Scientist: The target is the PasA protein.

Target sequence: MTPRGRTNQLLYQAELLLDVDPGDDEHAEARRMAAEEGALALVELALESLLREVTEHAHLERHDWRELLGAEVAGIAELQRLRELALRDDSWLAWLLPRLAALHEPDGVARRMPATAPGMIAVGSAAALAEELRDCLAQAKSEIASLRETSAEW

Starting minibinder: GIYFLIINTPEKEMRKPQTQRLQDGSEARAKLTRDNAGNLWLIAEVTDEKGRSIILLVILELVEDTDEYRIYKGEEPYRDGMLYITATLYKNQ

The two are predicted to dock like this:
């Protein structure tokens, strides 16, 4: 499978996970969290696949997003564009990166606040993550298509 | 080396990038954002004099919380040393 095809596959799989109905039984919250964190993990793999796609000519051995977006790599316009996007207000990438970092923290993406505390509304925050991630995926696909159009002569 | 990045901003404006010069001459464009667990993160693009840039993504910890402001701090390896971040978020501006 080509790097472009792999990126598309991973984004599609993330969308499929987000479409799974968590149900309404005693396991519904756990299923919702699994779908959300699983989808984020797939999006992380997709981002690294995209980085492999846009840096193919540089013959890099690793495509870790934290290294490539944090590394001083000159001469790759696509990396510079992605770094600038990460700083743009309300961009999908600026939204995404802290959540990918949180995925690797001991408490995960959605730290368990005392959601069982009386009077607390934690359920809305979980529903917001899935909806926000769907919006992020839609914007990411649009931006990736644009990036591929401008980099056709690679 | 020891580097400092200090952000003072109304909380409702924290996502607006601010530009500062670091002690090595690099330009930092930095903003703050929250994740779904409520953690505060710094996102910064640091550009050296040759135009080479990196992204820093640093979780910040709450160290003071008063009626008027919250102060967060974090640290991150940077070059051959450490970057220390202090962010003050004003509550009612």
């Amino acid at each position: 499978m080509t790097p472009r095809g792999r990126t598309n596959q991973l984004l599609y799989q993330a969308e499929l996970l987000l479409d799974v109905d968590p149900g309404d039984d005693e396991h519904a919250e756990a299923r919702r969290m699994a779908a959300e964190e699983g989808a984020l993990a797939l999006v992380e793999l997709a981002l690294e696949s995209l980085l492999r796609e846009v840096t193919e000519h540089a013959h890099l051995e690793r495509h870790d997003w934290r290294e490539l977006l944090g590394a001083e790599v000159a001469g790759i316009a696509e990396l510079q564009r992605l770094r600038e996007l990460a700083l743009r207000d309300d961009s999908w990438l600026a939204w995404l990166l802290p959540r990918l970092a949180a995925l690797h923290e001991p408490d995960g993406v959605a730290r368990r606040m005392p959601a069982t505390a009386p009077g607390m509304i934690a359920v809305g925050s979980a529903a917001a993550l899935a909806e926000e991630l769907r919006d992020c995926l839609a914007q990411a696909k649009s931006e990736i298509a644009s990036l591929r159009e401008t980099s056709a002569e690679w | 080396g020891i580097y400092f990045l200090i952000i003072n901003t109304p909380e409702k404006e924290m996502r607006k990038p601010q530009t500062q010069r670091l002690q090595d001459g690099s330009e930092a464009r930095a903003k703050l954002t929250r994740d779904n667990a409520g953690n505060l993160w710094l996102i910064a693009e640091v550009t050296d004099e040759k135009g080479r840039s990196i992204i820093l993504l640093v979780i910040l910890e709450l160290v003071e919380d008063t009626d008027e402001y919250r102060i967060y701090k974090g640290e991150e390896p940077y070059r051959d040393g450490m970057l220390y971040i202090t962010a003050t978020l004003y509550k009612n501006q």

Every structure here, and every gain, loss or lack of change, is computed rather than measured.

What does I43→L + A44→W do to the binder?

Colleague: It is expected to hurt. Binder I43 rests against target A94 and P98, while A44 only grazes target L87. The mutant cannot be placed reliably on PasA, so neither substitution can be singled out. The starting design remains our reference, the best so far.

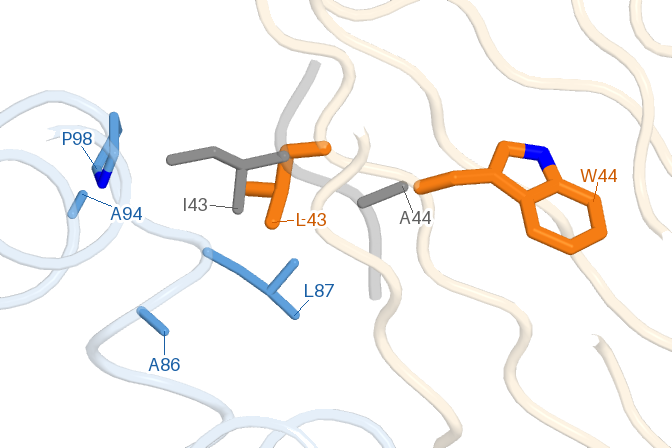
Binder I43→L + A44→W near target L87, A94 and P98, with old side chains gray, new ones orange and target residues blue. Each close-up shows one of several predicted models, with close polar atoms joined by dashes; some don't hold up in repeat predictions, and the text doesn't count them.

Scientist: What about S53→P + I54→L?

Colleague: That is also expected to hurt. Binder S53 hydrogen-bonds to target Q80, and I54 lies along target G70, A71 and E72. Proline lacks serine's hydroxyl and may distort the strand, but the mutant's placement is too uncertain to confirm that explanation.

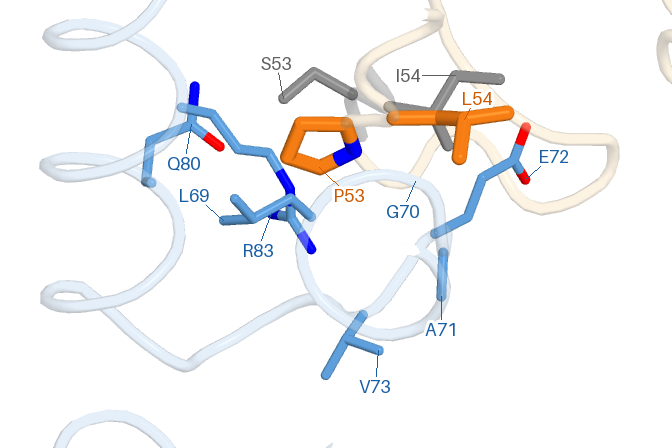
Binder S53→P + I54→L, laid onto the reference pose, near target G70, A71, E72 and Q80.

Scientist: And R52→K + L57→K?

Colleague: The pair is expected to hurt. Binder R52 contacts target E72, and L57 sits against the target's hydrophobic W65, L97 and P98. No dependable arrangement emerges for the mutant. Burying a charge in that patch is plausibly costly, though R52→K may contribute.

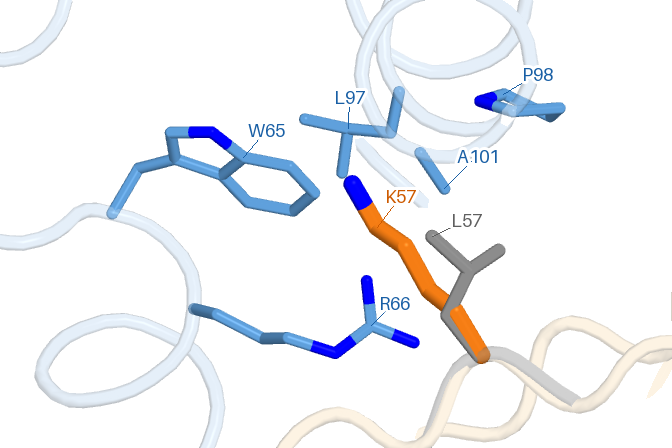
Binder L57→K, laid onto the reference pose, beside target W65, L97 and P98.

Scientist: How does R29→F fare alone?

Colleague: It is expected to hurt. Binder R29 only brushes target L87, yet with phenylalanine the complex becomes uncertain. So marginal a contact doesn't explain the loss.

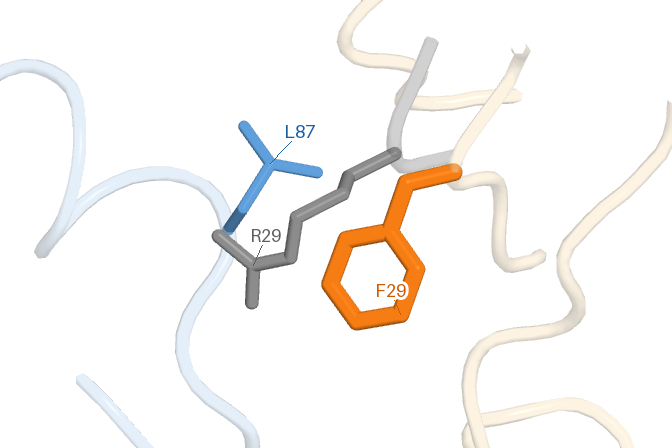
Binder R29→F beside target L87.

Scientist: What happens with I54→M + I59→K?

Colleague: This is expected to help greatly, and becomes the reference. Binder M54 keeps isoleucine's contacts with target G70, A71 and E72. Binder I59 has no steady partner, whereas K59 forms a salt bridge with target E105. The charge pairing is a plausible reason, but methionine's share can't be separated.

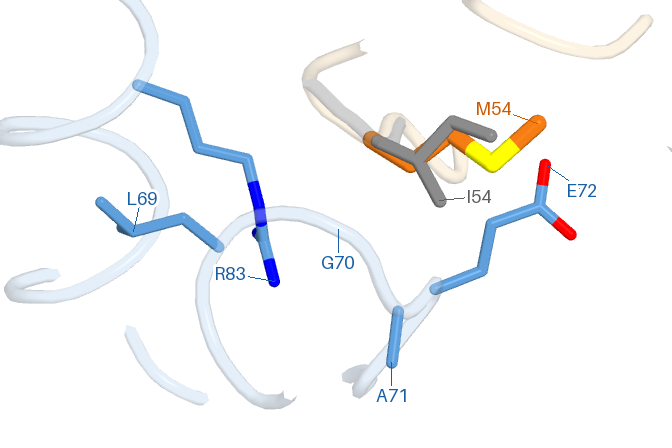
Binder I54→M alongside target G70, A71 and E72.

Scientist: What does R79→K do?

Colleague: It is expected to hurt. R79, in a binder loop, forms a salt bridge with target E72, while lysine makes no lasting contact. The charge is unchanged, so arginine's reach or its broad hydrogen-bonding tip probably matters.

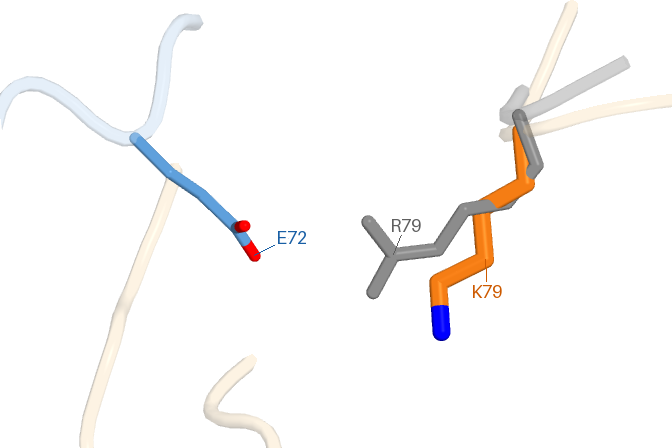
Binder R79→K near target E72.

Scientist: How about E45→L + D48→N?

Colleague: Together they are expected to help a great deal, and both enter the reference. Binder E45 contacts target L87, whereas leucine spreads across R83, E84 and L87 of that helix. Binder D48 sits near the like-charged target E72, which neutral asparagine touches lightly. Better packing and less repulsion may both contribute.

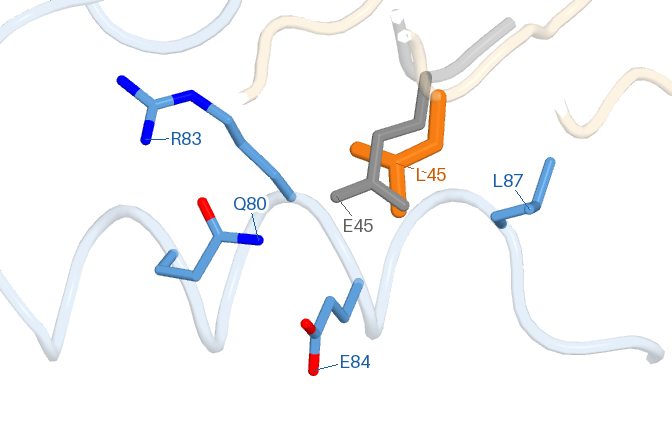
Binder E45→L beside target R83, E84 and L87.

Scientist: And R15→A + G38→Y?

Colleague: Little change is expected, so the reference stays. Binder position 15 skims target D89 with either side chain. Tyrosine just reaches target M120, where glycine has no steady contact, and binder R29 loses its contact with target L87. These positions seem peripheral.

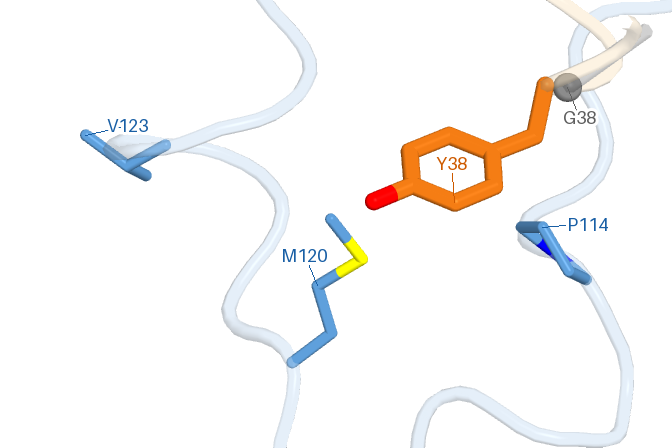
Binder G38→Y near target P114, M120 and V123.

Scientist: What comes of L45→M + L57→F?

Colleague: This mutant is expected to hurt badly. Binder M45 keeps leucine's partners, F57 adds target A101 to W65, L97 and P98, and binder K59 regains a bridge to target E105 that the reference lacks. However, position 57 loses its backbone hydrogen bond to target R66, and binder I43, M54 and I55 lose target P98, A71 and A86, respectively. The new side chains may push the sheet out of position.

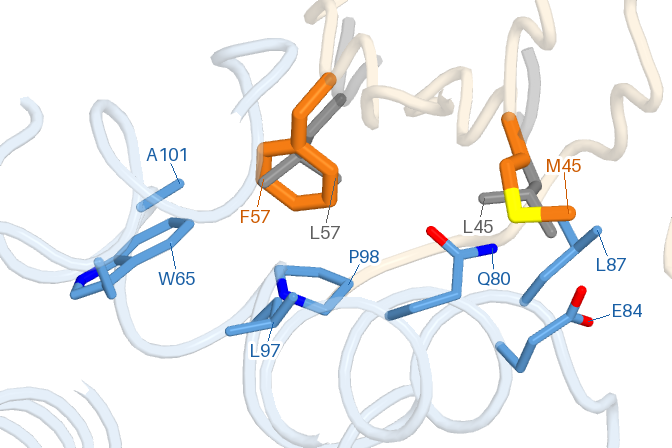
Binder L45→M + L57→F among target W65, E84, L87, L97, P98 and A101.

Scientist: And L57→A + Y72→L?

Colleague: That is expected to hurt severely too, leaving no reliable binding arrangement. Alanine is probably too small to cover target W65, L97 and P98 as leucine does. Binder Y72 has no steady target contact, but replacing it could affect the fold.

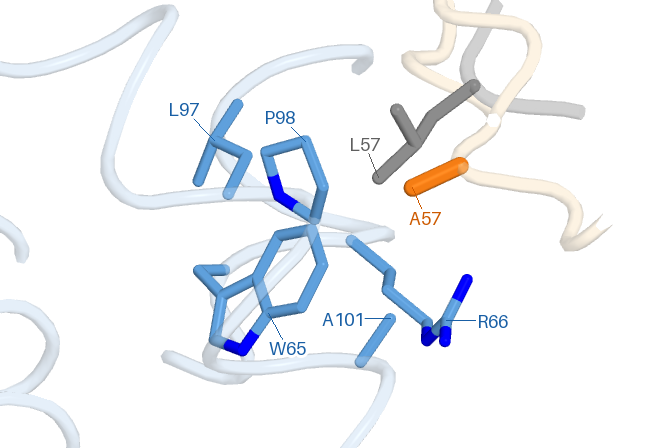
Binder L57→A near target W65, R66, L97 and P98.

Scientist: What about N36→E?

Colleague: It is expected to hurt. Binder N36 hydrogen-bonds to target R99 and E132 and leans on L129. Glutamate gains a salt bridge to R99 but brings negative charge close to E132. A neutral amide seems better suited to these oppositely charged neighbours.

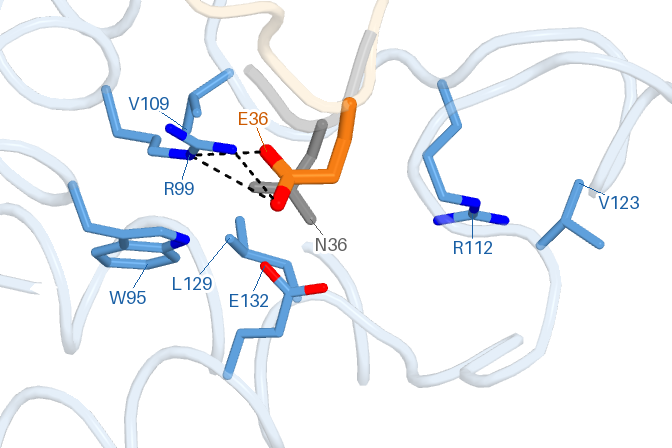
Binder N36→E among target R99, L129 and E132.

Scientist: How does G38→M compare?

Colleague: It is expected to be about neutral, and isn't kept. Neither residue holds a steady target contact. Binder R52 picks up target E72, without evident benefit.

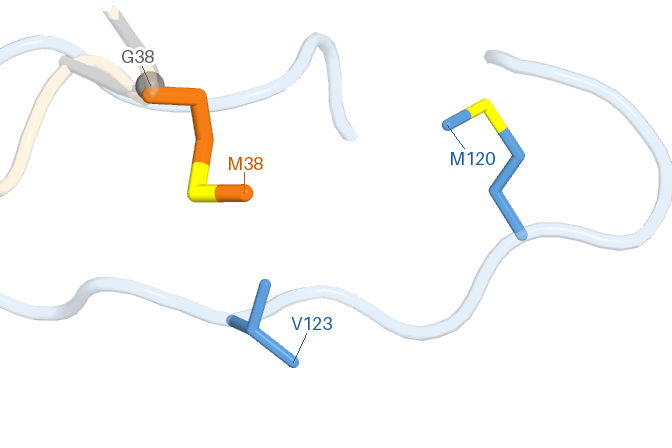
Binder G38→M near target M120 and V123.

Scientist: What follows from W41→F + M54→R?

Colleague: They are expected to hurt substantially. Binder W41 covers target P98, A101 and A102, while phenylalanine reaches only P98. Binder R54 retains the contacts with target G70, A71 and E72 and adds a hydrogen bond to the G70 backbone. The smaller ring is the likelier cause, though it isn't isolated.

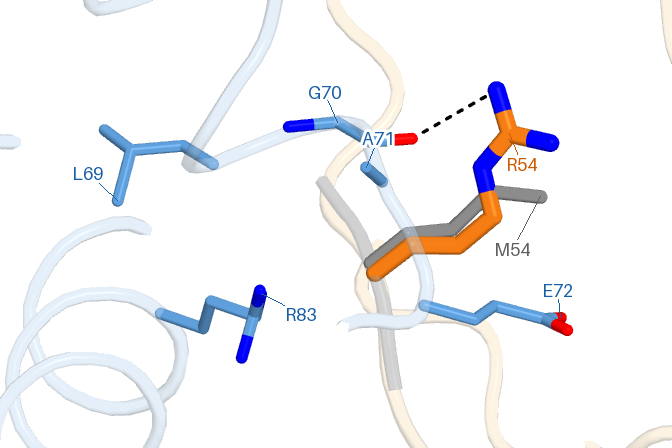
Binder M54→R alongside target G70, A71 and E72.

Scientist: And D35→Y + D65→L?

Colleague: This combination is expected to hurt a lot. Binder D35 grazes target R99 and A102, while tyrosine presses against both and V109, hydrogen-bonding to the V109 backbone. But binder N36 loses its hydrogen bonds to target R99 and E132, which may outweigh those gains. Binder position 65 has no steady target contact either way.

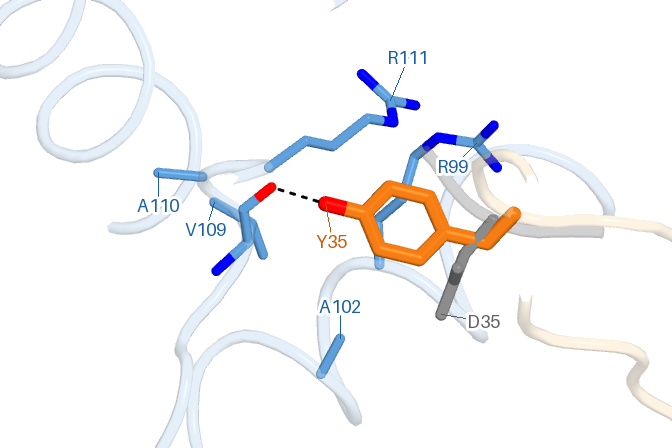
Binder D35→Y near target R99, A102 and V109.

Scientist: What does A37→L do?

Colleague: It is expected to help, and joins the reference. Alanine in this binder loop scarcely reaches target V109 and R111, whereas leucine settles against both and D107, apparently filling spare room. Binder T33 and R52 also gain contacts with target P98 and E72, respectively, and binder K59 bridges to target E105 again.

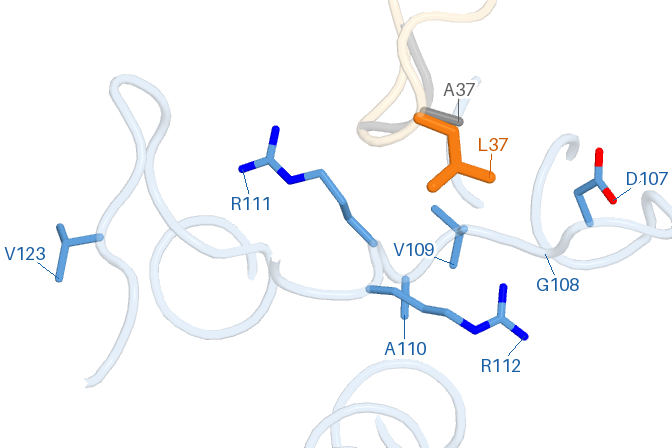
Binder A37→L beside target D107, V109 and R111.

Scientist: How about M54→R + I55→L?

Colleague: No real difference is expected, and the reference stands. Binder R54 hydrogen-bonds to the backbone of target G70 but keeps packing only with E72. Binder L55 preserves the backbone pairing with target L69 and trades target R83 for A86. Binder R52 and R79 both lose target E72, so gains and losses may cancel. Arginine's tolerance here also hints that W41→F drives the earlier drop.

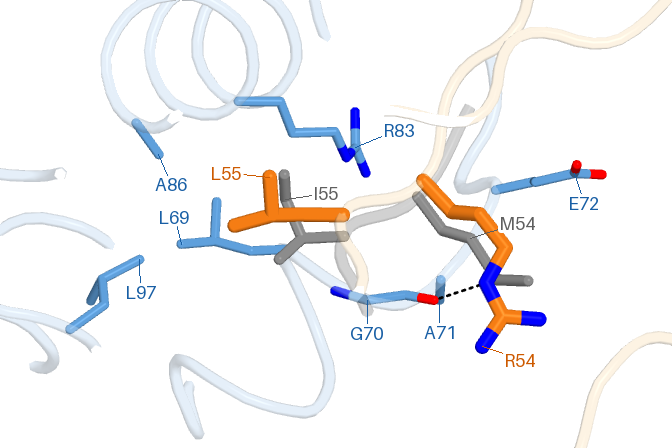
Binder M54→R + I55→L near target L69, G70, E72, R83 and A86.

Scientist: And D35→M + I55→N?

Colleague: These are expected to hurt sharply. Binder N55 keeps isoleucine's contacts and adds a hydrogen bond to the backbone of target R83. Binder M35 lies against target P98, R99 and A102, more fully than aspartate. Yet binder T33 loses target P98, and binder R34 and N36 lose their hydrogen bonds to target R99. As with tyrosine, bulk at 35 may disturb its neighbours, though a polar residue at 55 could also cost something.

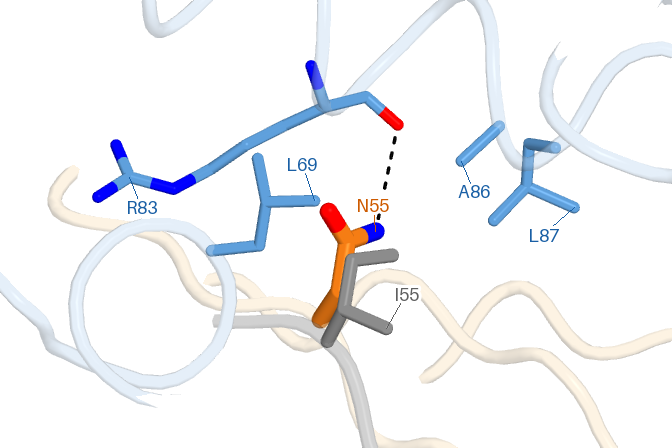
Binder I55→N among target L69, R83, A86 and L87.

Scientist: What about R29→K?

Colleague: It is expected to make little difference, and isn't adopted. Both side chains merely brush target L87, while binder I43 shifts from target P98 to A86. Unlike phenylalanine, lysine preserves a flexible, charged side chain, which may be why it is tolerated.

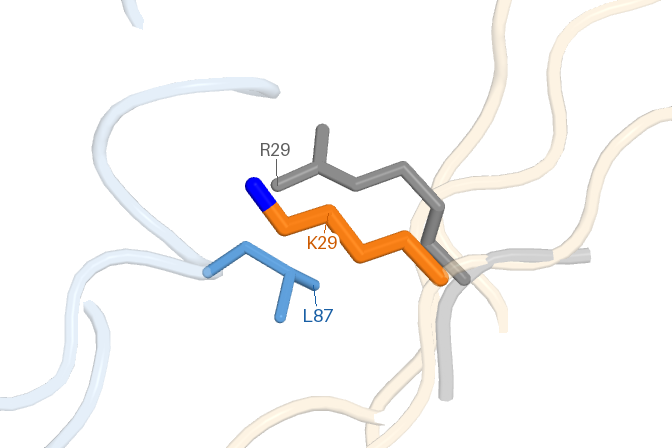
Binder R29→K beside target L87.

Scientist: Which design comes out best overall?

Colleague: The one carrying A37→L + E45→L + D48→N + I54→M + I59→K. It is predicted to be far better than the start, with a confidently modelled interface.

Its sequence: GIYFLIINTPEKEMRKPQTQRLQDGSEARAKLTRDNLGNLWLIALVTNEKGRSMILLVKLELVEDTDEYRIYKGEEPYRDGMLYITATLYKNQ

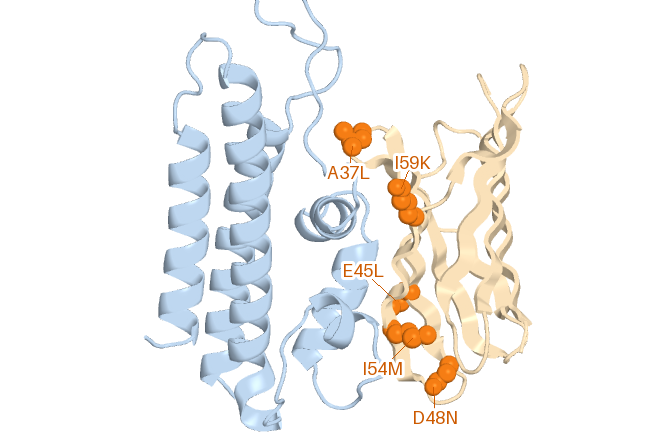
The final complex, with the target pale blue, the binder pale orange and side chains that differ from the start as orange spheres.

Scientist: So what does PasA want from a binder?

Colleague: The predictions favor a sheet with well-sized hydrophobic side chains: binder W41 over target P98, A101 and A102, L57 against target W65, L97 and P98, and L45 along target R83, E84 and L87. Binder I55 pairs its backbone with target L69, while binder M54 and L37 each rest on a target loop.

Around that core, they favor matched polar groups: binder N36 between target R99 and E132, binder R79 and neutral N48 near target E72, and binder K59 toward target E105.

They disfavor acid at binder position 36, lysine at 79 and phenylalanine at 29. Less certainly, because those substitutions come in pairs, they argue against bulk at 35, a smaller ring at 41, proline at 53, and charged, tiny or aromatic replacements for L57.